A binder at this site had to suit a mostly helical surface where leucines and aromatic rings lay among charged and polar side chains, covering the greasy parts without leaving buried polar groups unpaired. The target was a HAD family hydrolase from Aquimarina, possibly a single domain of it, and the binder was a nanobody. Every structure here was predicted, and every binding outcome was computed from those models rather than measured.

Target sequence: MKKNKLYAIADLDGAFIKKIRVNSHSEVQKYIDKMHLKGISLSAWELSTSKRRLSKKLLSELESLISNNSHKLNKTDLLAFKKLLDKLKKYPAADGMIVVNQYFDTFLRELIPSKIWVAMGGTINK

Starting nanobody: QVQLVESGGGLVQAGGSLRLSCAASGSISFIFSMGWYRQAPGKERELVAAIYFGVIEIYADSVKGRFTISRDNAKNTVYLQMNSLKPEDTAVYYCNFRRLNFNGGSYSIVDYWGKGTPVTVSS

This is the structural model for those sequences.
Amino acid sequence: MKKNKLYAIADLDGAFIKKIRVNSHSEVQKYIDKMHLKGISLSAWELSTSKRRLSKKLLSELESLISNNSHKLNKTDLLAFKKLLDKLKKYPAADGMIVVNQYFDTFLRELIPSKIWVAMGGTINK
Amino acid sequence: QVQLVESGGGLVQAGGSLRLSCAASGSISFIFSMGWYRQAPGKERELVAAIYFGVIEIYADSVKGRFTISRDNAKNTVYLQMNSLKPEDTAVYYCNFRRLNFNGGSYSIVDYWGKGTPVTVSS
Repeated sequence: MKKNKLYAIADLDGAFIKKIRVNSHSEVQKYIDKMHLKGISLSAWELSTSKRRLSKKLLSELESLISNNSHKLNKTDLLAFKKLLDKLKKYPAADGMIVVNQYFDTFLRELIPSKIWVAMGGTINK
Repeated sequence: QVQLVESGGGLVQAGGSLRLSCAASGSISFIFSMGWYRQAPGKERELVAAIYFGVIEIYADSVKGRFTISRDNAKNTVYLQMNSLKPEDTAVYYCNFRRLNFNGGSYSIVDYWGKGTPVTVSS
């Protein structure tokens, strides 16, 4: 029997830890609760099995944010951000959220509307 | 007060290898870049290698294929493996972490620097 739900696990700072495959959301909650008893606080997002790309609107907003703030970035920063954007264009939406969460901690999460975050498989608190 | 602590420098003969390590003395959140710069006497500090977002590696042309940057995802620790060392690699190597501070649609960048670790490559 294959487990049919895929979740991303991250710490509270948004750093990606791993993907896990489970049968239900309650299995993820049990994992999080178990780790919390060990003093480790985690967050989790259900990943869509859809092969959707990140929306053009979201990618355009990210590009504009980087462009509008480029005066604060050095040449190496700009190269790294360009390489990141290229990777995000290639990933399905669910995997794209993992890359976004892993690369752009609070910076991107504060700029991505909560409805888009949830549509890409993220879980908001509650 | 968070400080970066480098280790692993020293004297090595040409063709040899060294591994540099850098760790934060405390906790730093929201780091987007961890890397190494170097400065030889009479020269400006220059990028050697950096790892951005935990996965995007940037190298100076002079070190590509010889140096490898890596990090420990569970710790704020970055490593530089330096192979096939040349006398031209002689410098003080500095660890650098770059952090984003977000202020409502704008951001600023905070740099943390180590004190530096000398590397000497003899002929």

Numbering ran sequentially along each chain, not by an antibody scheme. In the starting model, the binder's CDR2 residues Y52, F53, I56 and I58 lay along the target helix spanning T76 to K87. From CDR3, R98 paired with target D77, while L100, F102 and Y107 together reached target N69, K72, F107 and E110. CDR1 met target D13 and T106.

## Step 1: Y52→L

With Y52→L in CDR2, the nanobody was predicted to bind far more weakly than the starting design. The tyrosine had rested against target T76, D77 and A80 and hydrogen-bonded to both the side chain and backbone of D77. The leucine variant could not be placed reliably, plausibly because it lacked both the ring and the hydroxyl.

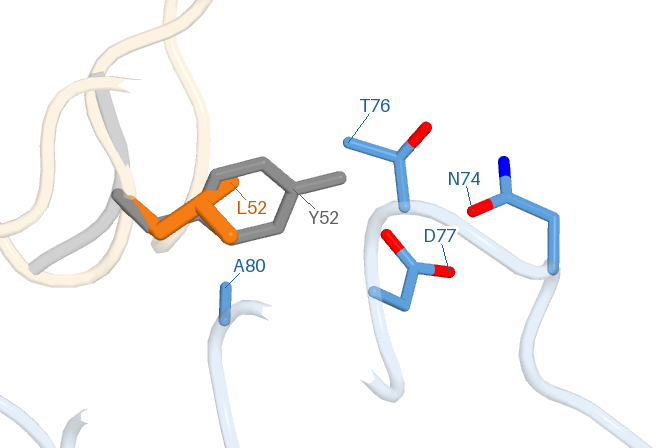
Y52→L overlaid on the earlier pose near target N74, T76, D77 and A80, with the old side chain gray, the new one orange and target residues blue. In every panel, a dashed line is a polar contact in that particular model; the discussion ignores those that don't recur across predictions.

## Step 2: F30→P

The CDR1 mutation F30→P left predicted binding about the same and was not kept. Phenylalanine had leaned on target T106, whereas proline found no lasting partner, and binder F32 settled against target D77. The ring at position 30 appeared dispensable.

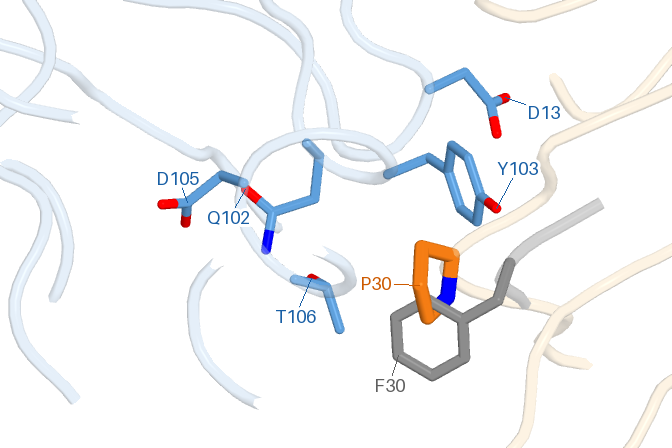
F30→P beside target D13, Q102, Y103, D105 and T106.

## Step 3: F32→E/Y52→F/F53→H/R98→S

The combination F32→E/Y52→F/F53→H/R98→S was predicted to bind much more weakly, and it yielded no trustworthy pose. It removed the Y52 hydroxyl and R98 charge that had engaged target D77, and put an acid where F32 had grazed that same aspartate. It also made ring 53, formerly against target A80, F81 and L84, more polar. Any of these could have hurt, and none was isolated.

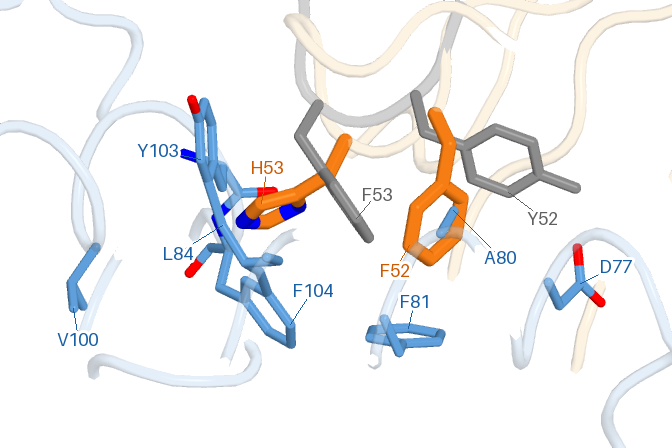
Y52→F/F53→H overlaid on the earlier pose, among target residues including D77, A80, F81 and L84.

## Step 4: F30→S

F30→S made no appreciable difference to predicted binding, so the starting design remained the running best. Position 30 exchanged target T106 for target F107, which binder F53 now reached too. That a small polar residue served as well again suggested little need for an aromatic here.

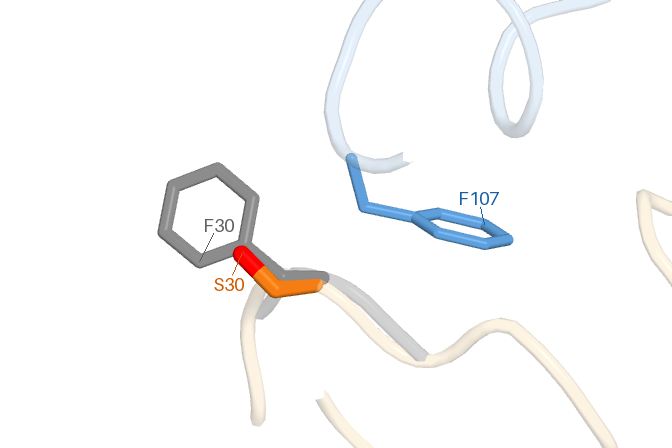
F30→S near target F107, with the old binder superimposed on the new pose.

## Step 5: F102→M

A variant carrying F102→M in CDR3 was predicted to bind about as tightly as the running best and was set aside. The pose shifted, but methionine lay against target E110 as phenylalanine had. Contact with a glutamate apparently made no special use of the ring.

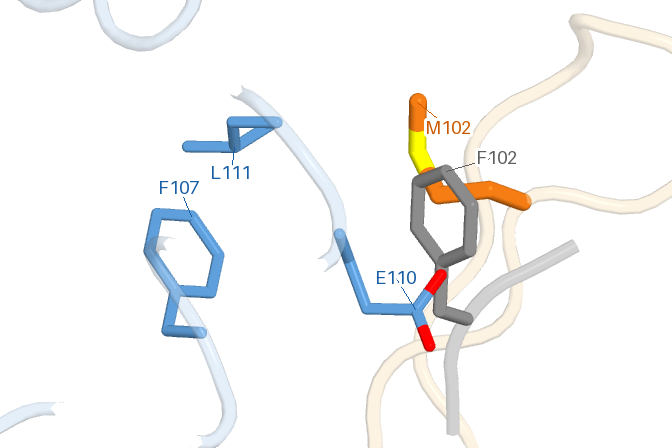
F102→M with target F107, E110 and L111.

## Step 6: I31→Y

Predicted binding was essentially unchanged by I31→Y in CDR1, which was not retained. Isoleucine had made no consistent contact, and tyrosine only brushed target T106. As the pose moved, binder I56 traded target A80 for L84, and binder I58 lost target K83. The extra bulk seemed to rearrange the interface without adding to it.

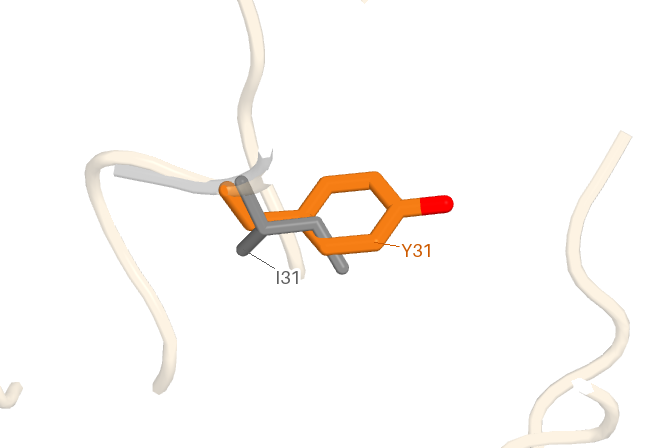
I31→Y with the old binder superimposed on the new pose and no target residue near enough to draw.

## Step 7: Y107→F

Y107→F in CDR3 gave a design predicted to bind more tightly, and it became the running best. Tyrosine had contacted target N69, K72 and F107. In a shifted pose, phenylalanine kept N69 and K72, including the backbone hydrogen bond to K72, and met target L73 and L111 in place of target F107. Binder F32 and I56 also gained target D77 and L84, respectively. Shedding the hydroxyl probably let the ring sit more comfortably among leucines.

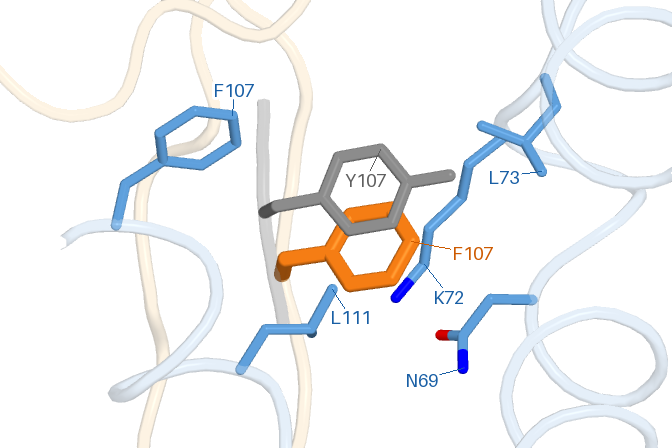
Binder Y107→F with target N69, K72, L73, F107 and L111.

## Step 8: I58→L

The CDR2 mutation I58→L was neutral for predicted binding, and isoleucine stayed. Both isomers touched target L79 and A80, but leucine reached K83 instead of T76. Either branching pattern seemed adequate for this face of the helix.

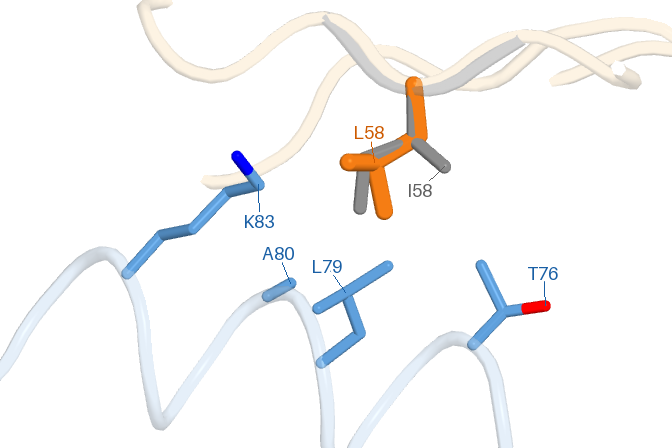
I58→L against target T76, L79, A80 and K83, with the old binder superimposed on the new pose.

## Step 9: R98→N

After R98→N in CDR3, the binder was predicted to bind far more weakly. Arginine had formed a salt bridge with target D77, and no dependable pose emerged without it. Asparagine is shorter and uncharged, so this single mutation pointed to a need for a positive group within reach of the aspartate.

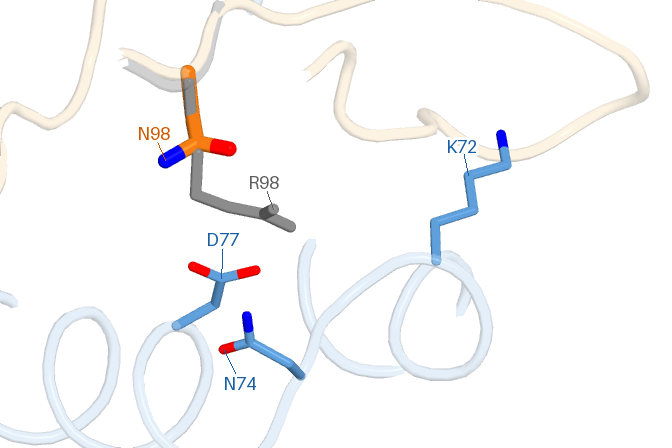
R98→N overlaid on the earlier pose near target K72, N74 and D77.

## Step 10: F30→M/Y52→L/F53→L/V55→T

Together, F30→M/Y52→L/F53→L/V55→T greatly weakened predicted binding and left the binder's placement uncertain. In the running best, F30 had touched target E110, V55 had touched target Y103, and Y52 and F53 had covered the helix from T76 to L84. Y52→L had been damaging alone, so losing its ring and hydrogen bonds to D77 may have sufficed. The effects of the other mutations could not be separated.

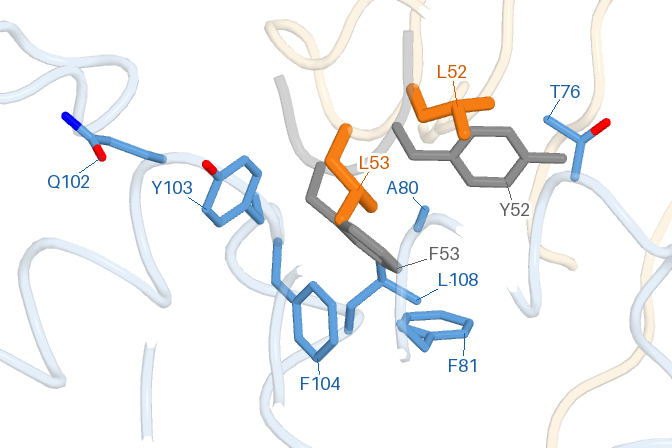
Y52→L/F53→L among target residues including T76, A80, F81, Y103 and F104.

## Step 11: F107→K

The binder with F107→K was predicted to bind more weakly than the running best. The ring's contacts with target N69, K72, L73 and L111 disappeared, as did the backbone hydrogen bond, and lysine merely skimmed target E110. Binder S106 also lost its hydrogen bond to target K72, and binder F32 left D77. A charged tip was probably ill suited to a leucine-lined patch beside another lysine.

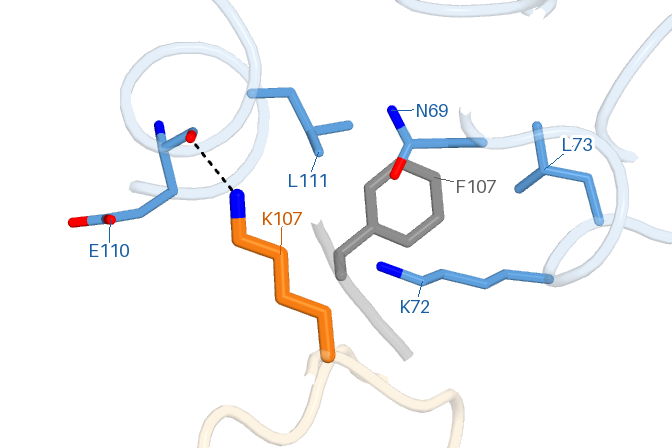
Binder F107→K with target N69, K72, L73, E110 and L111.

## Step 12: F32→S

F32→S in CDR1 neither tightened nor weakened predicted binding noticeably, and it was dropped. Phenylalanine had lain against target D77 and F107, while serine scarcely reached D105. New contacts may have compensated, since binder F30 met target T106, binder L100 met F81, and binder F102 met L65.

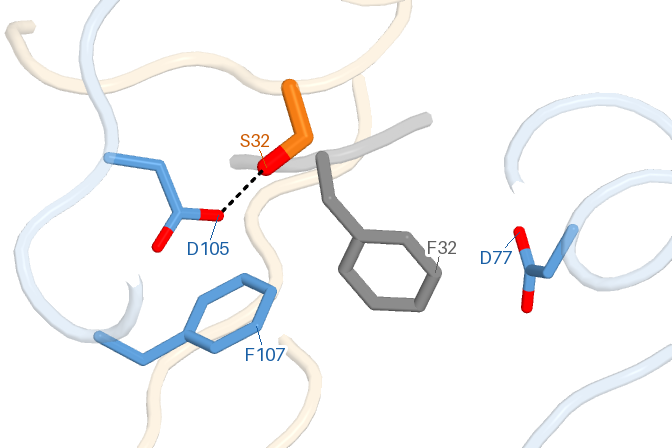
F32→S with target D77, D105 and F107.

## Step 13: F30→G/I56→V/N101→H/S106→R

The design with F30→G/I56→V/N101→H/S106→R was predicted to bind more tightly, and all four mutations entered the running best. Position 30 gave up target E110, while V56 kept target A80, K83 and L84 and added K87. Position 101 had no stable contact before or after, and position 106 exchanged a hydrogen bond to target K72 for a glancing touch on N69.

The pose also shifted, bringing the backbones of binder G105 and F107 into hydrogen bonds with target N69, and the latter's ring onto target L65. Better seating of CDR3 might have explained the gain, but no single mutation could be credited.

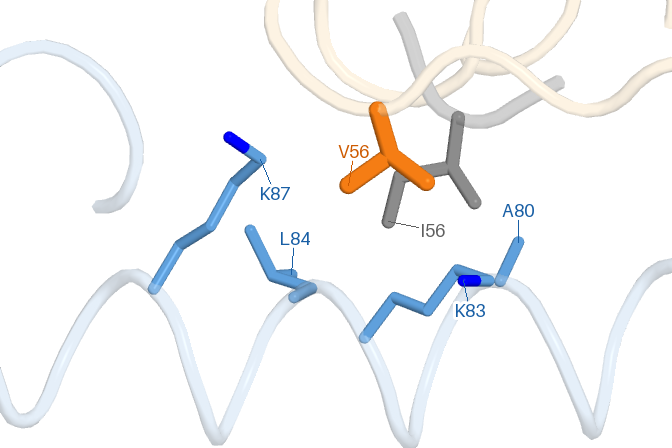
I56→V with target A80, K83, L84 and K87.

## Step 14: R98→K

R98→K tightened predicted binding and was carried forward. Lysine preserved the salt bridge to target D77 and also nestled against that residue. Meanwhile binder F32 lost D77, and binder F102 gained target F104. Set beside the asparagine result, this suggested that the charge was what mattered most, and that the slimmer lysine delivered it with a better fit.

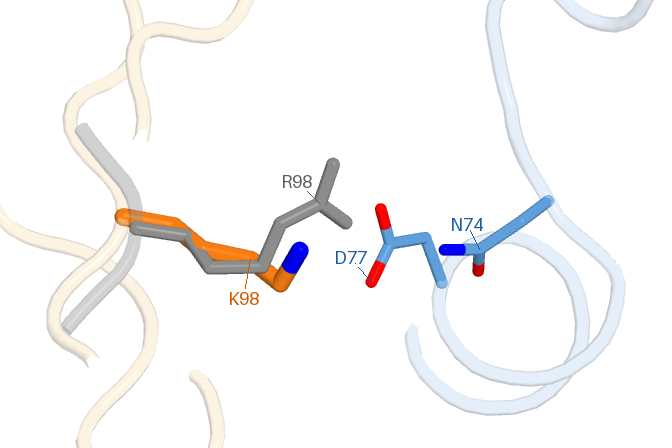
R98→K with target N74 and D77.

## Step 15: G105→L

With G105→L in CDR3, the design was predicted to bind more weakly, so glycine was retained. In the running best, glycine had only lightly touched target L65, N69 and F107, whereas leucine made a backbone hydrogen bond to N69. These contacts did not explain the loss. The loop may have depended on glycine's small size or backbone freedom.

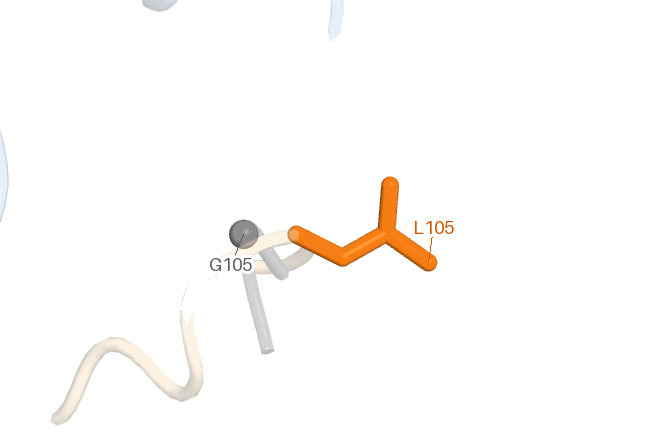
G105→L with the old binder superimposed on the new pose and no target residue close enough to show.

## Step 16: F107→Y

Restoring the binder's original tyrosine by F107→Y weakened predicted binding, and phenylalanine stayed. Tyrosine held on to target L65, N69 and L73 and the backbone bond to K72, but both it and binder F32 lost target F81. Its hydrogen bond with N69 now went to that residue's backbone. As in step 7, the hydroxyl seemed to cost more in nonpolar packing than it returned.

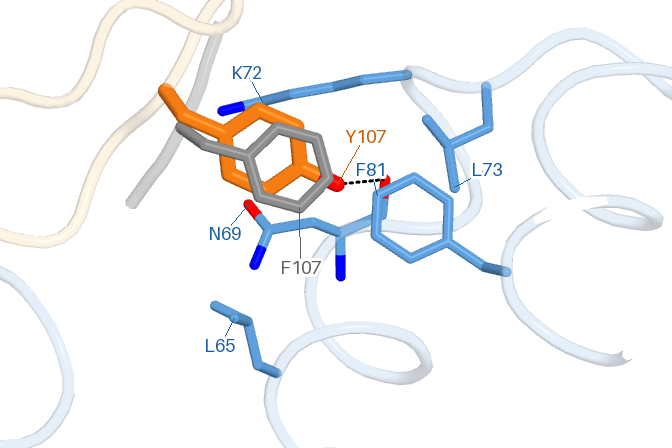
Binder F107→Y with target L65, N69, K72, L73 and F81.

## Step 17: F102→M

Made on the running best, F102→M was predicted to bind more weakly and was rejected. Phenylalanine by now spanned target L65, F104, T106 and F107, of which methionine kept only L65. In the shifted pose, binder F53 gained target A80 and binder L100 gained target F107, while binder F32 and V56 lost Y103 and L84. The same mutation had been neutral in step 5, so the ring probably became valuable only once it lay among hydrophobic neighbours.

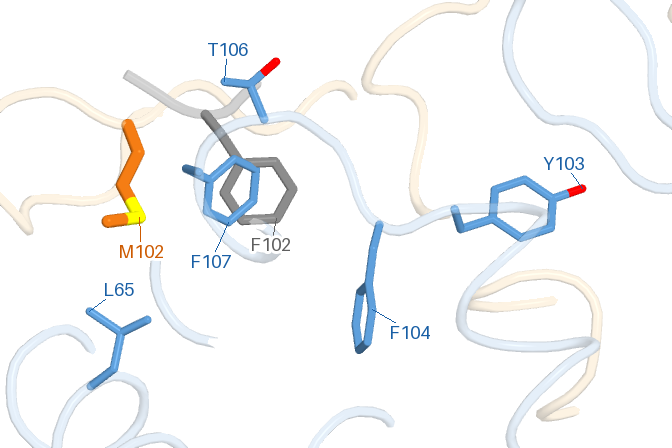
F102→M with target L65, Y103, F104, T106 and F107.

## The resulting design

The overall best was the design from step 14, which carried F30→G/I56→V/R98→K/N101→H/S106→R/Y107→F and was predicted to bind far more tightly than the start, with a confidently modelled interface.

Final nanobody: QVQLVESGGGLVQAGGSLRLSCAASGSISGIFSMGWYRQAPGKERELVAAIYFGVVEIYADSVKGRFTISRDNAKNTVYLQMNSLKPEDTAVYYCNFKRLHFNGGRFSIVDYWGKGTPVTVSS

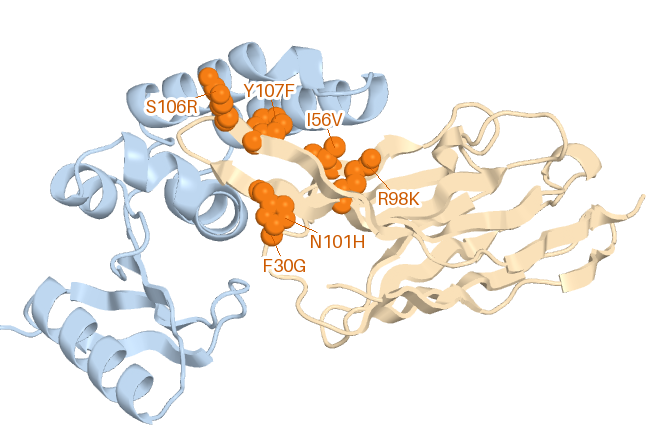
The whole final complex, with the target pale blue, the binder pale orange and the side chains that differ from the start as orange spheres.

## What the predictions favored

The predictions favored a binder that gave target D77 polar partners and covered the surrounding nonpolar surface with rings. That meant a positive side chain at binder position 98, preferably lysine, and a tyrosine at 52 able to hydrogen-bond to D77 while lying on T76 and A80. Phenylalanine was preferred at binder 107, against target L65, N69, L73 and F81, with its backbone bonded to N69 and K72. In the final pose it was also preferred at binder 102, against target L65, F104, T106 and F107.

Binder F53 covered target F81, L84, Y103 and F104, although it was never mutated alone. Aliphatic residues at binder 55, 56 and 58 lined the helix from T76 to K87, with isoleucine and leucine about equal at 58. CDR1 positions 30 to 32 tolerated each single mutation tried.

The models argued most strongly against removing the charge at binder 98 or replacing the tyrosine at 52 with leucine. They also disfavored a hydroxyl or positive charge at binder 107, leucine in place of glycine at 105, and methionine at 102 once that position faced the target's hydrophobic patch.